# Designing a minibinder against a DUF469 family protein

The target was a DUF469 family protein from an Acidobacteriota bacterium. Its binding site centred on a glycine-rich strand, flanked by a hydrophobic helix face and by loops bearing aromatic and acidic side chains.

Target sequence: MGMVKSKLKRRLRKKFHLGEFQEFGFDVSVNFKKGNGEIQFDKFWNAFIGEIEKNGLVCGGGGDYNGWQVFVTSERKFASPTSSDKERIRIWLESCFEVENCKVGEFLDAWNDPKWNY

Starting minibinder, 86 residues: MKFRFFITRKDPKLLIIVLKAFKKKIKEHLKESGDEEFKKLVKKFEKKLDDYFKEALKDKKPRVITIDIEIDDNNLEITYKIRIKE

Predicted complex (target, then binder):
């Protein structure tokens, strides 16, 4: 949708999440150590969700016991995570026993990035 | 195979992202199967998920939603459990 022009009315920019109403997020890829069971993954999952919410963030995604792909964004409307938020999540994941490694991606437009068009 | 999808808040953009990621994962799995009866089962399951999320969006409380899914190619079964946590 090619509606990103400087002359669009504010209402349309807000409706389509353009310009100052953009909401960005970032991808997180996690590879898990082998040998973790279902109970251990539930504990990790709860801890991860807690850390996300503690930082005013929300996320969605998933995967299997080998790894996850998760998209993280701000809980507030018309807001985006900061680089500090991204670094905090990366460091937290690197500290987790269950995690072999993780990768944190670049900021993407959560609404309009072409990645969301399958 | 077993996998989990989750959303920490009922946000329309996250719902779209998660549903698309799930459908992509299922399509990749189906390329290996090729079974037409299994493909029908998957389409029925996708519709049930779509209906569930439409209903879940009517509830305005923020919620964590998880979907645990197991796909059994041998028995042509999809089992799932949806959990909602406030």
């Amino acid at each position: 949708m090619g509606m990103v022009k400087s002359k669009l009315k504010r209402r349309l920019r807000k409706k389509f999440h353009l310009g100052e109403f953009q909401e960005f997020g970032f991808d997180v890829s996690v590879n898990f150590k082998k040998g973790n069971g279902e109970i251990q993954f539930d504990k990790f999952w709860n801890a991860f969700i807690g850390e996300i919410e503690k930082n005013g963030l929300v996320c969605g995604g998933g995967g299997d016991y080998n790894g996850w792909q998760v998209f993280v964004t701000s809980e507030r409307k018309f807001a985006s995570p900061t680089s500090s938020d991204k670094e905090r999540i990366r460091i937290w994941l690197e500290s987790c026993f269950e995690v072999e490694n993780c990768k944190v991606g670049e900021f993407l437009d959560a609404w309009n990035d072409p990645k969301w068009n399958y | 195979m077993k996998f989990r999808f989750f959303i920490t808040r009922k946000d329309p953009k996250l719902l779209i992202i998660v549903l698309k990621a799930f459908k992509k994962k299922i399509k990749e799995h189906l390329k290996e199967s090729g079974d037409e009866e299994f493909k029908k089962l998957v389409k029925k399951f996708e519709k049930k998920l779509d209906d569930y999320f439409k209903e879940a969006l009517k509830d305005k409380k923020p919620r964590v939603i998880t979907i645990d899914i197991e796909i059994d190619d041998n028995n042509l079964e999809i089992t799932y459990k949806i959990r909602i946590k406030e």

In the starting model, the binder's first strand and the following loop formed backbone hydrogen bonds with target Cys59, Gly61 and Gly63. Its first helix lay alongside, reaching target Phe71, Trp111 and Trp116.

All structures and outcomes here were computed, and none was checked by experiment. Each candidate made substitutions in the best binder so far, called the template, and was compared with it.

1. The pair p.Ile17Val and p.Asp50Glu was predicted to be neutral, leaving the template unchanged. In the binder's first helix, the smaller valine still reached target Phe71 and Trp116. Position 50, in the second helix, had no steady target contact with either acidic side chain.

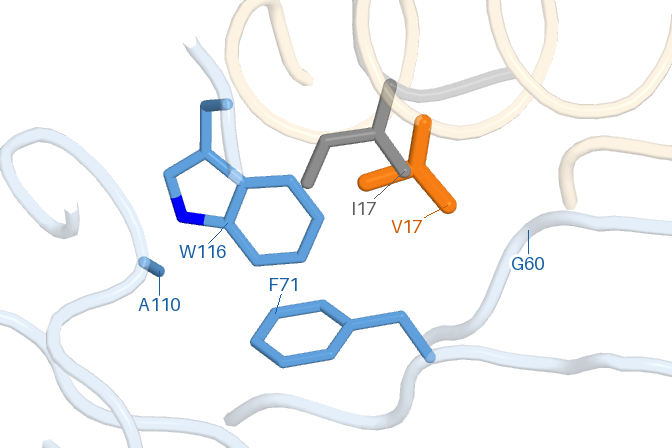
The p.Ile17Val substitution, with the old side chain in gray, the new one in orange, and target residues including Phe71 and Trp116 in blue. Throughout, dashed lines are the polar contacts of just the one model drawn; the discussion ignores those that don't recur across predictions.

2. With p.Phe3Met and p.Phe5Tyr, the candidate scored above the template and replaced it. In the binder's first strand, Phe3 had only grazed target Gly63 and Asp64, whereas methionine settled against both. Binder Tyr5 extended its predecessor's contact with target Gly62 to Gly61 and Gly63. Glycines leave their backbone exposed, so covering it more fully may have helped, though neither substitution was tested alone.

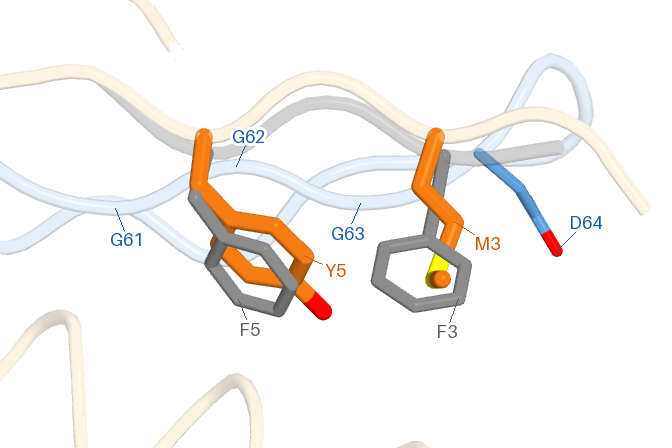
Substitutions p.Phe5Tyr and p.Phe3Met with target Gly61 to Asp64.

3. Combining p.Lys2Phe, p.Tyr5Lys, p.Phe6Leu and p.Lys13Leu gave far lower predicted affinity. The binder could not be placed reliably, so its new contacts were unknown. In the template, binder Tyr5 had covered the target's glycines, while Phe6 nestled among target Trp45, Phe48, Ile49 and Trp68. Losing those rings was one plausible cause.

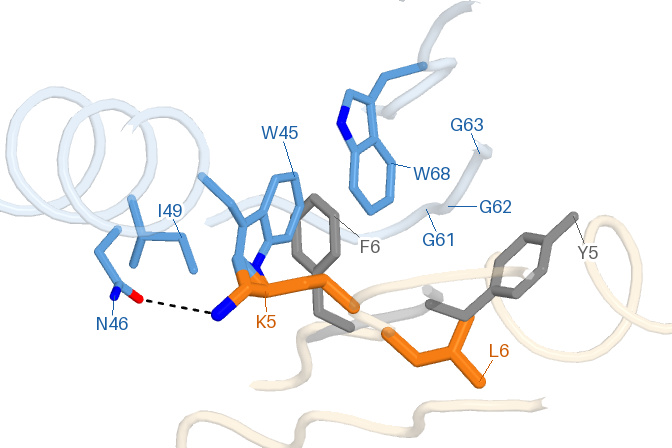
Substitutions p.Phe6Leu and p.Tyr5Lys with target Trp45, Ile49, Gly62 and Trp68.

4. The candidate carrying p.Lys13Glu and p.Leu14Ile scored below the template. In the first helix, binder position 13 lost contact with target Ala110 and brought a negative charge close to target Glu23, suggesting repulsion. Binder position 14 kept target Cys59 but exchanged Val58 for Gly60, which may also have mattered.

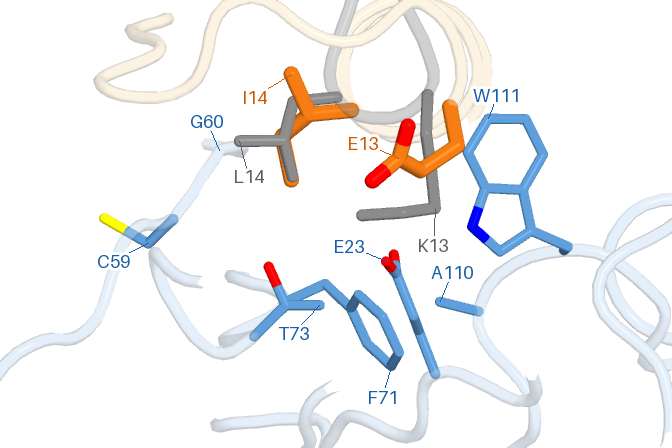
Substitutions p.Lys13Glu and p.Leu14Ile with target Glu23, Cys59, Gly60 and Trp111.

5. Together, p.Phe6Met and p.Thr8Lys were predicted to be strongly deleterious. No dependable binding geometry emerged. Binder Thr8, just beyond the first strand, had touched target Ile49 and hydrogen-bonded to the backbone of Cys59. A long, charged lysine may have fitted poorly there, and flexible methionine may have been a poor stand-in for the nearby ring.

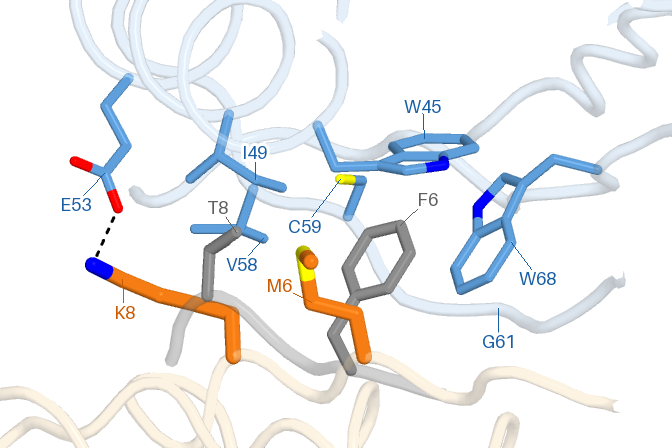
Substitutions p.Phe6Met and p.Thr8Lys with target Trp45, Ile49 and Cys59.

6. Predicted affinity was much lower with p.Phe6Pro and p.Asp11Ser, and the binder's placement was uncertain. Binder Asp11 had only brushed target Trp111, making position 6 the likelier cause. Proline lacks both an aromatic ring and the backbone amide hydrogen used in strand pairing, which could have disturbed the link to target Gly61.

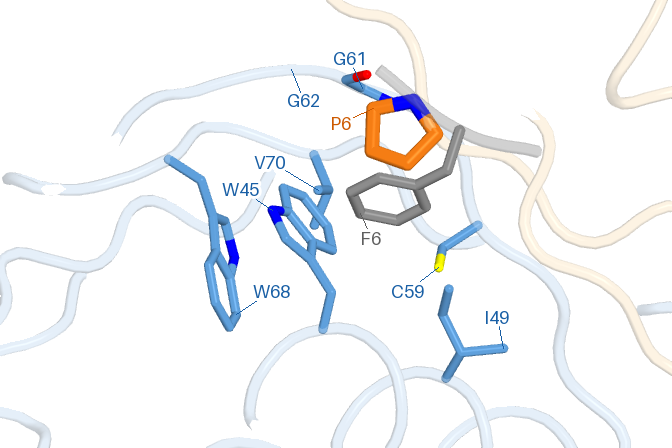
Substitution p.Phe6Pro with target Trp45, Gly61 and Trp68.

7. A candidate with p.Phe6Asp, p.Arg9Met, p.Lys20Gln and p.Lys24Asp scored far below the template and yielded no trustworthy complex. It put a charge at a position that had faced hydrophobic residues and removed the arginine that had paired with target Glu75. Both replaced lysines had rested against target Tyr118. Any of these changes could have contributed.

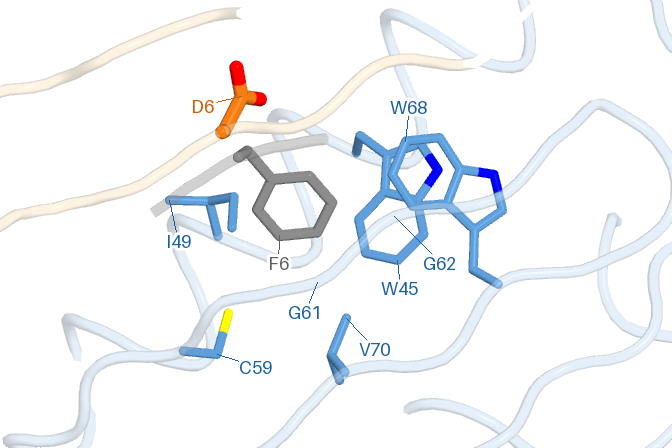
Substitution p.Phe6Asp with target Trp45, Ile49 and Trp68.

8. Introducing p.Lys2Arg and p.Phe6Tyr lowered predicted affinity sharply. Binder position 2 remained at the fringe of the interface. Binder Tyr6 kept the backbone bond to target Gly61 and contact with Trp45 and Trp68, but no longer packed against Phe48, Ile49 or Cys59. The hydrophobic pocket probably accommodated the added hydroxyl poorly.

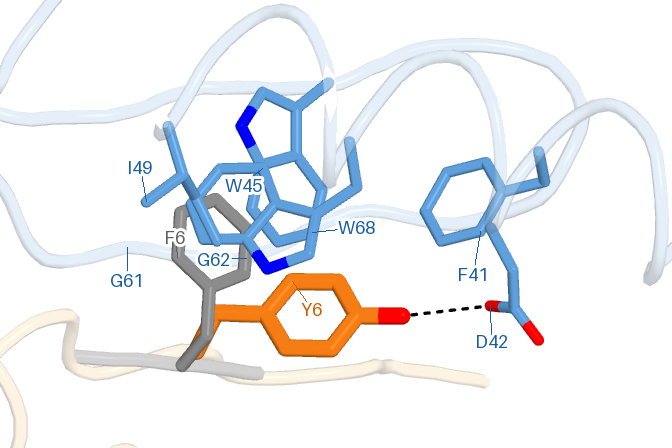
Substitution p.Phe6Tyr with target Asp42, Trp45, Ile49 and Trp68.

9. The set p.Arg4Lys, p.Phe6Tyr, p.Ile7Met and p.Lys85Leu was predicted to be highly deleterious, with no reliable arrangement of the chains. Binder Ile7 and Lys85 had made only glancing contacts, while Arg4 had formed a salt bridge with target Asp42 and leaned on Trp45. Tyrosine at binder position 6 was again a suspect, possibly compounded by losing the arginine.

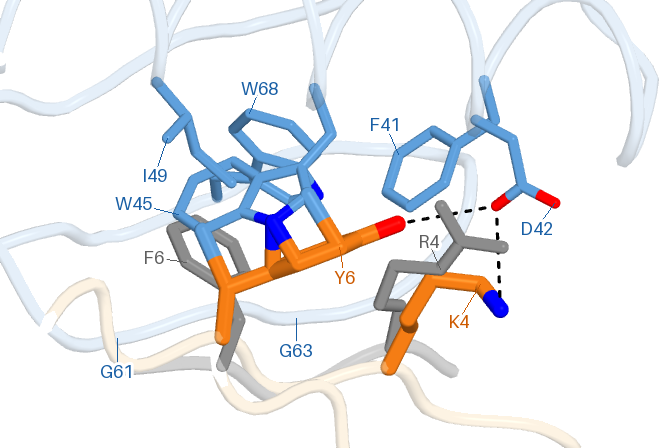
Substitutions p.Phe6Tyr and p.Arg4Lys with target Asp42, Trp45 and Gly63.

10. With p.Phe6Leu, p.Ile7His, p.Lys13Ala and p.Arg83Glu, the candidate scored far below the template. Binder Leu6 reached target Ile49 and Trp68 but lost Trp45 and Phe48, suggesting an underfilled pocket. Binder Ala13 kept target Trp111 but lost Ala110. Binder positions 7 and 83 had little target contact before or after.

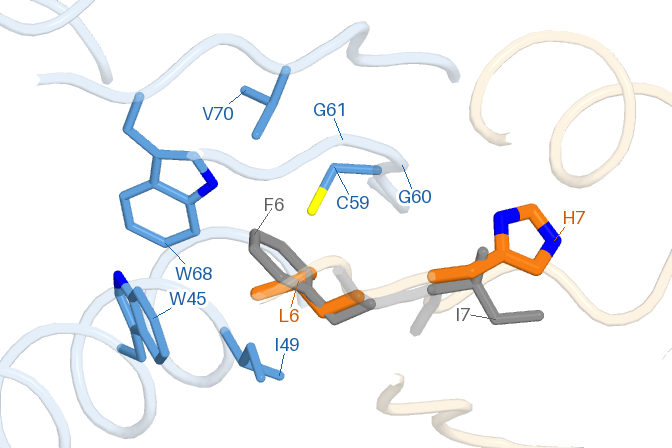
Substitutions p.Phe6Leu and p.Ile7His with target Trp45, Ile49, Gly60 and Trp68.

11. Pairing p.Lys20Arg with p.Thr66Pro gave much lower predicted affinity. Binder Arg20 kept the hydrogen bond to target Trp116's backbone and packed against that residue in place of Tyr118. Binder Pro66 still touched target Trp45. These modest shifts did not explain so large a drop, but proline may have disrupted the binder's second strand.

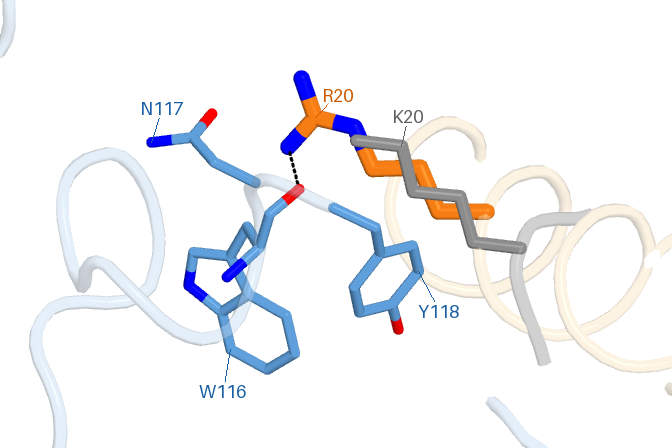
Substitution p.Lys20Arg with target Trp116, Asn117 and Tyr118.

12. The combination of p.Asp11Arg and p.Lys13Ile was predicted to be beneficial, and both entered the template. Where binder Asp11 had hardly engaged the target, arginine reached from the loop to form a salt bridge with target Glu23 and hydrogen bonds to the backbone of Ser74 and Glu75. Binder Ile13 kept target Ala110 and traded Trp111 for Trp116. A positive charge near acids and a hydrophobic group near tryptophan could both have helped.

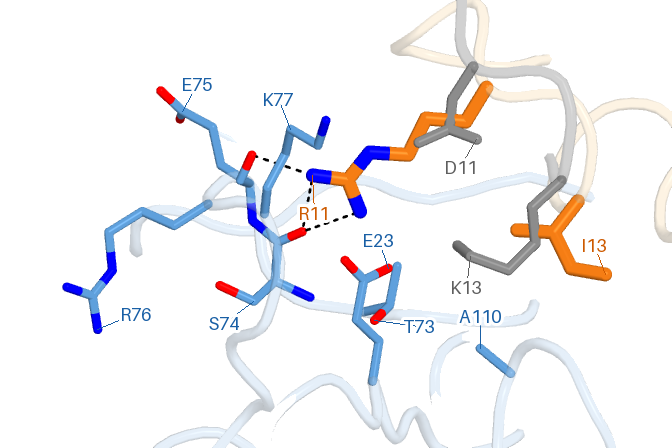
Substitutions p.Asp11Arg and p.Lys13Ile with target Glu23, Ser74, Glu75 and Ala110.

13. Predicted affinity was lower after p.Met3Leu, p.Ile7Val, p.Leu14Val and p.Thr66Ile. The binder's strand positions 3, 7 and 66 kept their partners, but the shorter Val14 in the helix lost target Val58 and retained only Cys59. Reduced reach was a plausible cause, although contacts also slipped elsewhere, including that of binder Tyr5 with target Gly63.

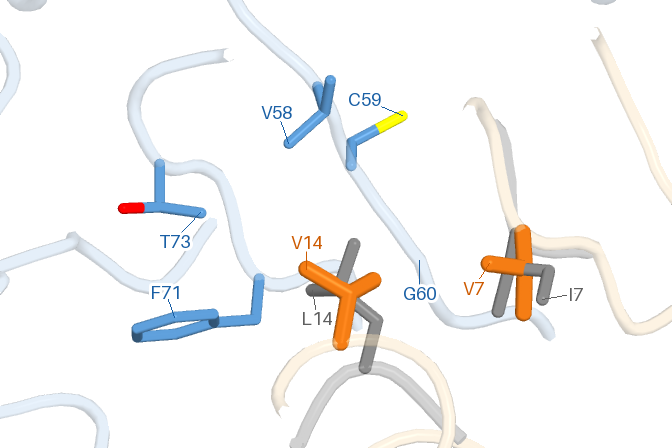
Substitutions p.Leu14Val and p.Ile7Val with target Val58, Cys59 and Gly60.

14. The candidate bearing p.Phe6Arg and p.Thr66Val scored far below the template. Binder Arg6 gained a salt bridge with target Asp42 and a hydrogen bond to Asn46, but gave up Phe48, Ile49 and Trp68. Binder Val66 also lost steady contact with target Trp45. The new polar bonds apparently could not make up for the missing hydrophobic packing.

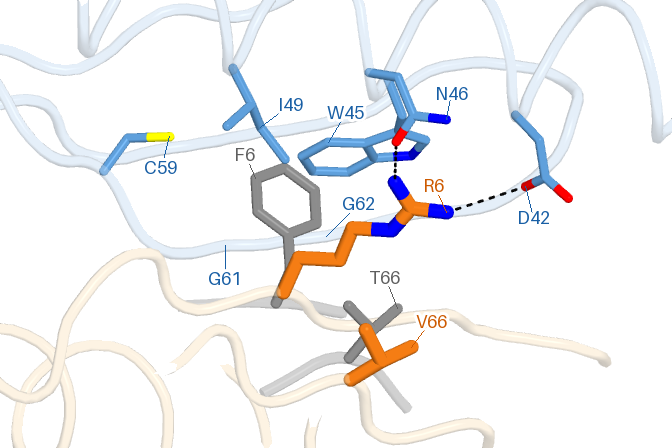
Substitutions p.Phe6Arg and p.Thr66Val with target Asp42, Trp45, Asn46 and Ile49.

15. Combining p.Ile7Val, p.Ile17Val, p.Ala21Leu and p.Val64Ile gave higher predicted affinity, and this candidate became the template. Binder Ala21 had made no steady contact, whereas leucine stretched from the first helix to target Gly61 and Gln69. The other substituted positions kept their partners. Filling that gap was the most visible explanation, though its contribution was not isolated.

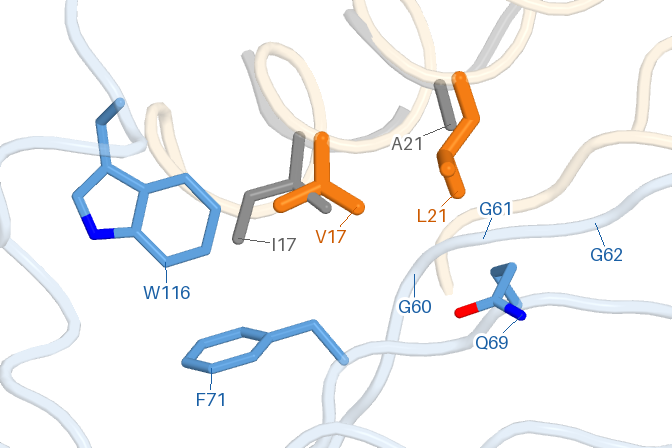
Substitutions p.Ile17Val and p.Ala21Leu with target Gly61, Gln69, Phe71 and Trp116.

16. Together, p.Tyr5Leu and p.Lys20Leu were predicted to be deleterious. Binder Tyr5 had lain against target Gly62 and Gly63, but leucine merely skimmed that strand. Binder Leu20 touched target Trp116, while lysine's hydrogen bonds with target Lys115 and Tyr118 disappeared. Losing the flat ring, the polar contacts or both could have accounted for the decline.

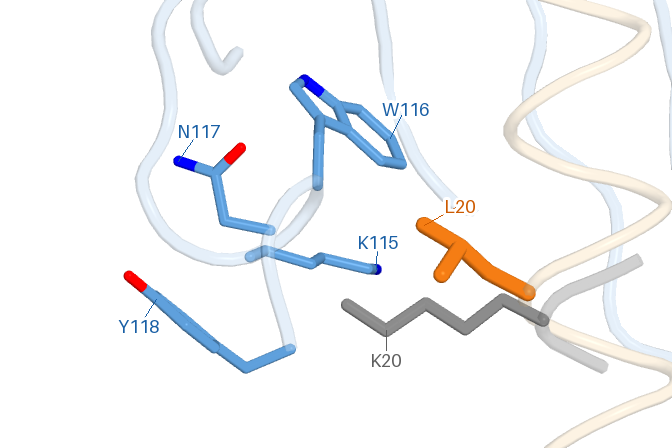
Substitution p.Lys20Leu with target Lys115, Trp116 and Tyr118.

17. With p.Lys25Glu and p.Ile64Val, the candidate scored below the template. Binder Lys25, in the first helix, had formed a salt bridge with target Asp64, and glutamate put like charges together instead. Binder Val64, in the second strand, still touched target Trp45, so the charge reversal seemed the likelier cause.

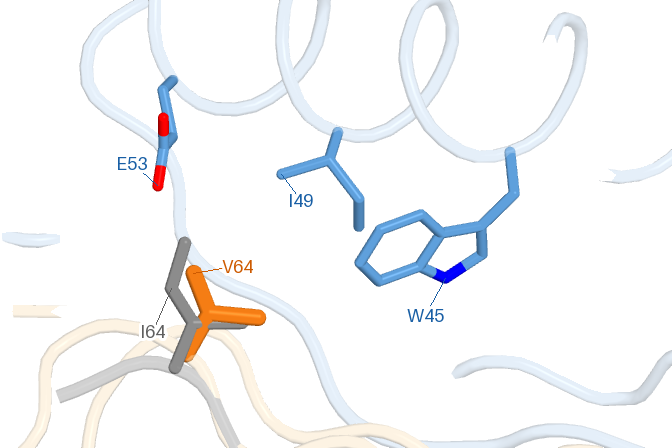
Substitution p.Ile64Val with target Trp45, Ile49 and Glu53.

The best design overall was candidate 15, which scored far above the start and had a confidently predicted interface. It carried p.Phe3Met, p.Phe5Tyr, p.Ile7Val, p.Asp11Arg, p.Lys13Ile, p.Ile17Val, p.Ala21Leu and p.Val64Ile.

Final sequence: MKMRYFVTRKRPILLIVVLKLFKKKIKEHLKESGDEEFKKLVKKFEKKLDDYFKEALKDKKPRIITIDIEIDDNNLEITYKIRIKE

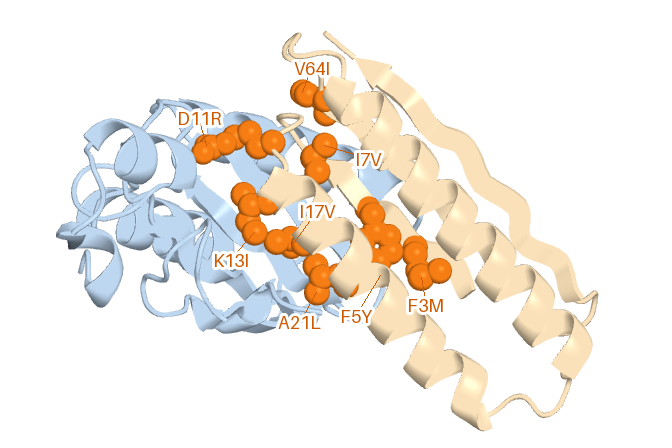
The final complex, with the target in pale blue, the binder in pale orange, and side chains that differ from the start as orange spheres.

The predictions favored a binder whose positions 4, 6 and 8 paired with the target's glycine-rich strand, with phenylalanine at 6 filling the pocket of target Trp45, Phe48, Ile49 and Trp68. Every candidate that replaced this phenylalanine scored far lower, although each also carried other substitutions. Around it, the favored binder covered the target strand with Met3, Tyr5, Leu14 and Leu21, met target Trp116 with aliphatic side chains at 13 and 17, and rested positions 64 and 66 against target Trp45.

At the rim, the predictions favored positive charges: binder Lys2, Arg4, Arg9 and Lys25 paired with target Glu38, Asp42, Glu75 and Asp64, respectively, while binder Arg11 and Lys20 hydrogen-bonded to target loop backbone. Judging from combined substitutions, they disfavored acidic residues at binder positions 13 and 25, β-branched side chains at 14, loss of the ring at 5, and proline within the binder's strands.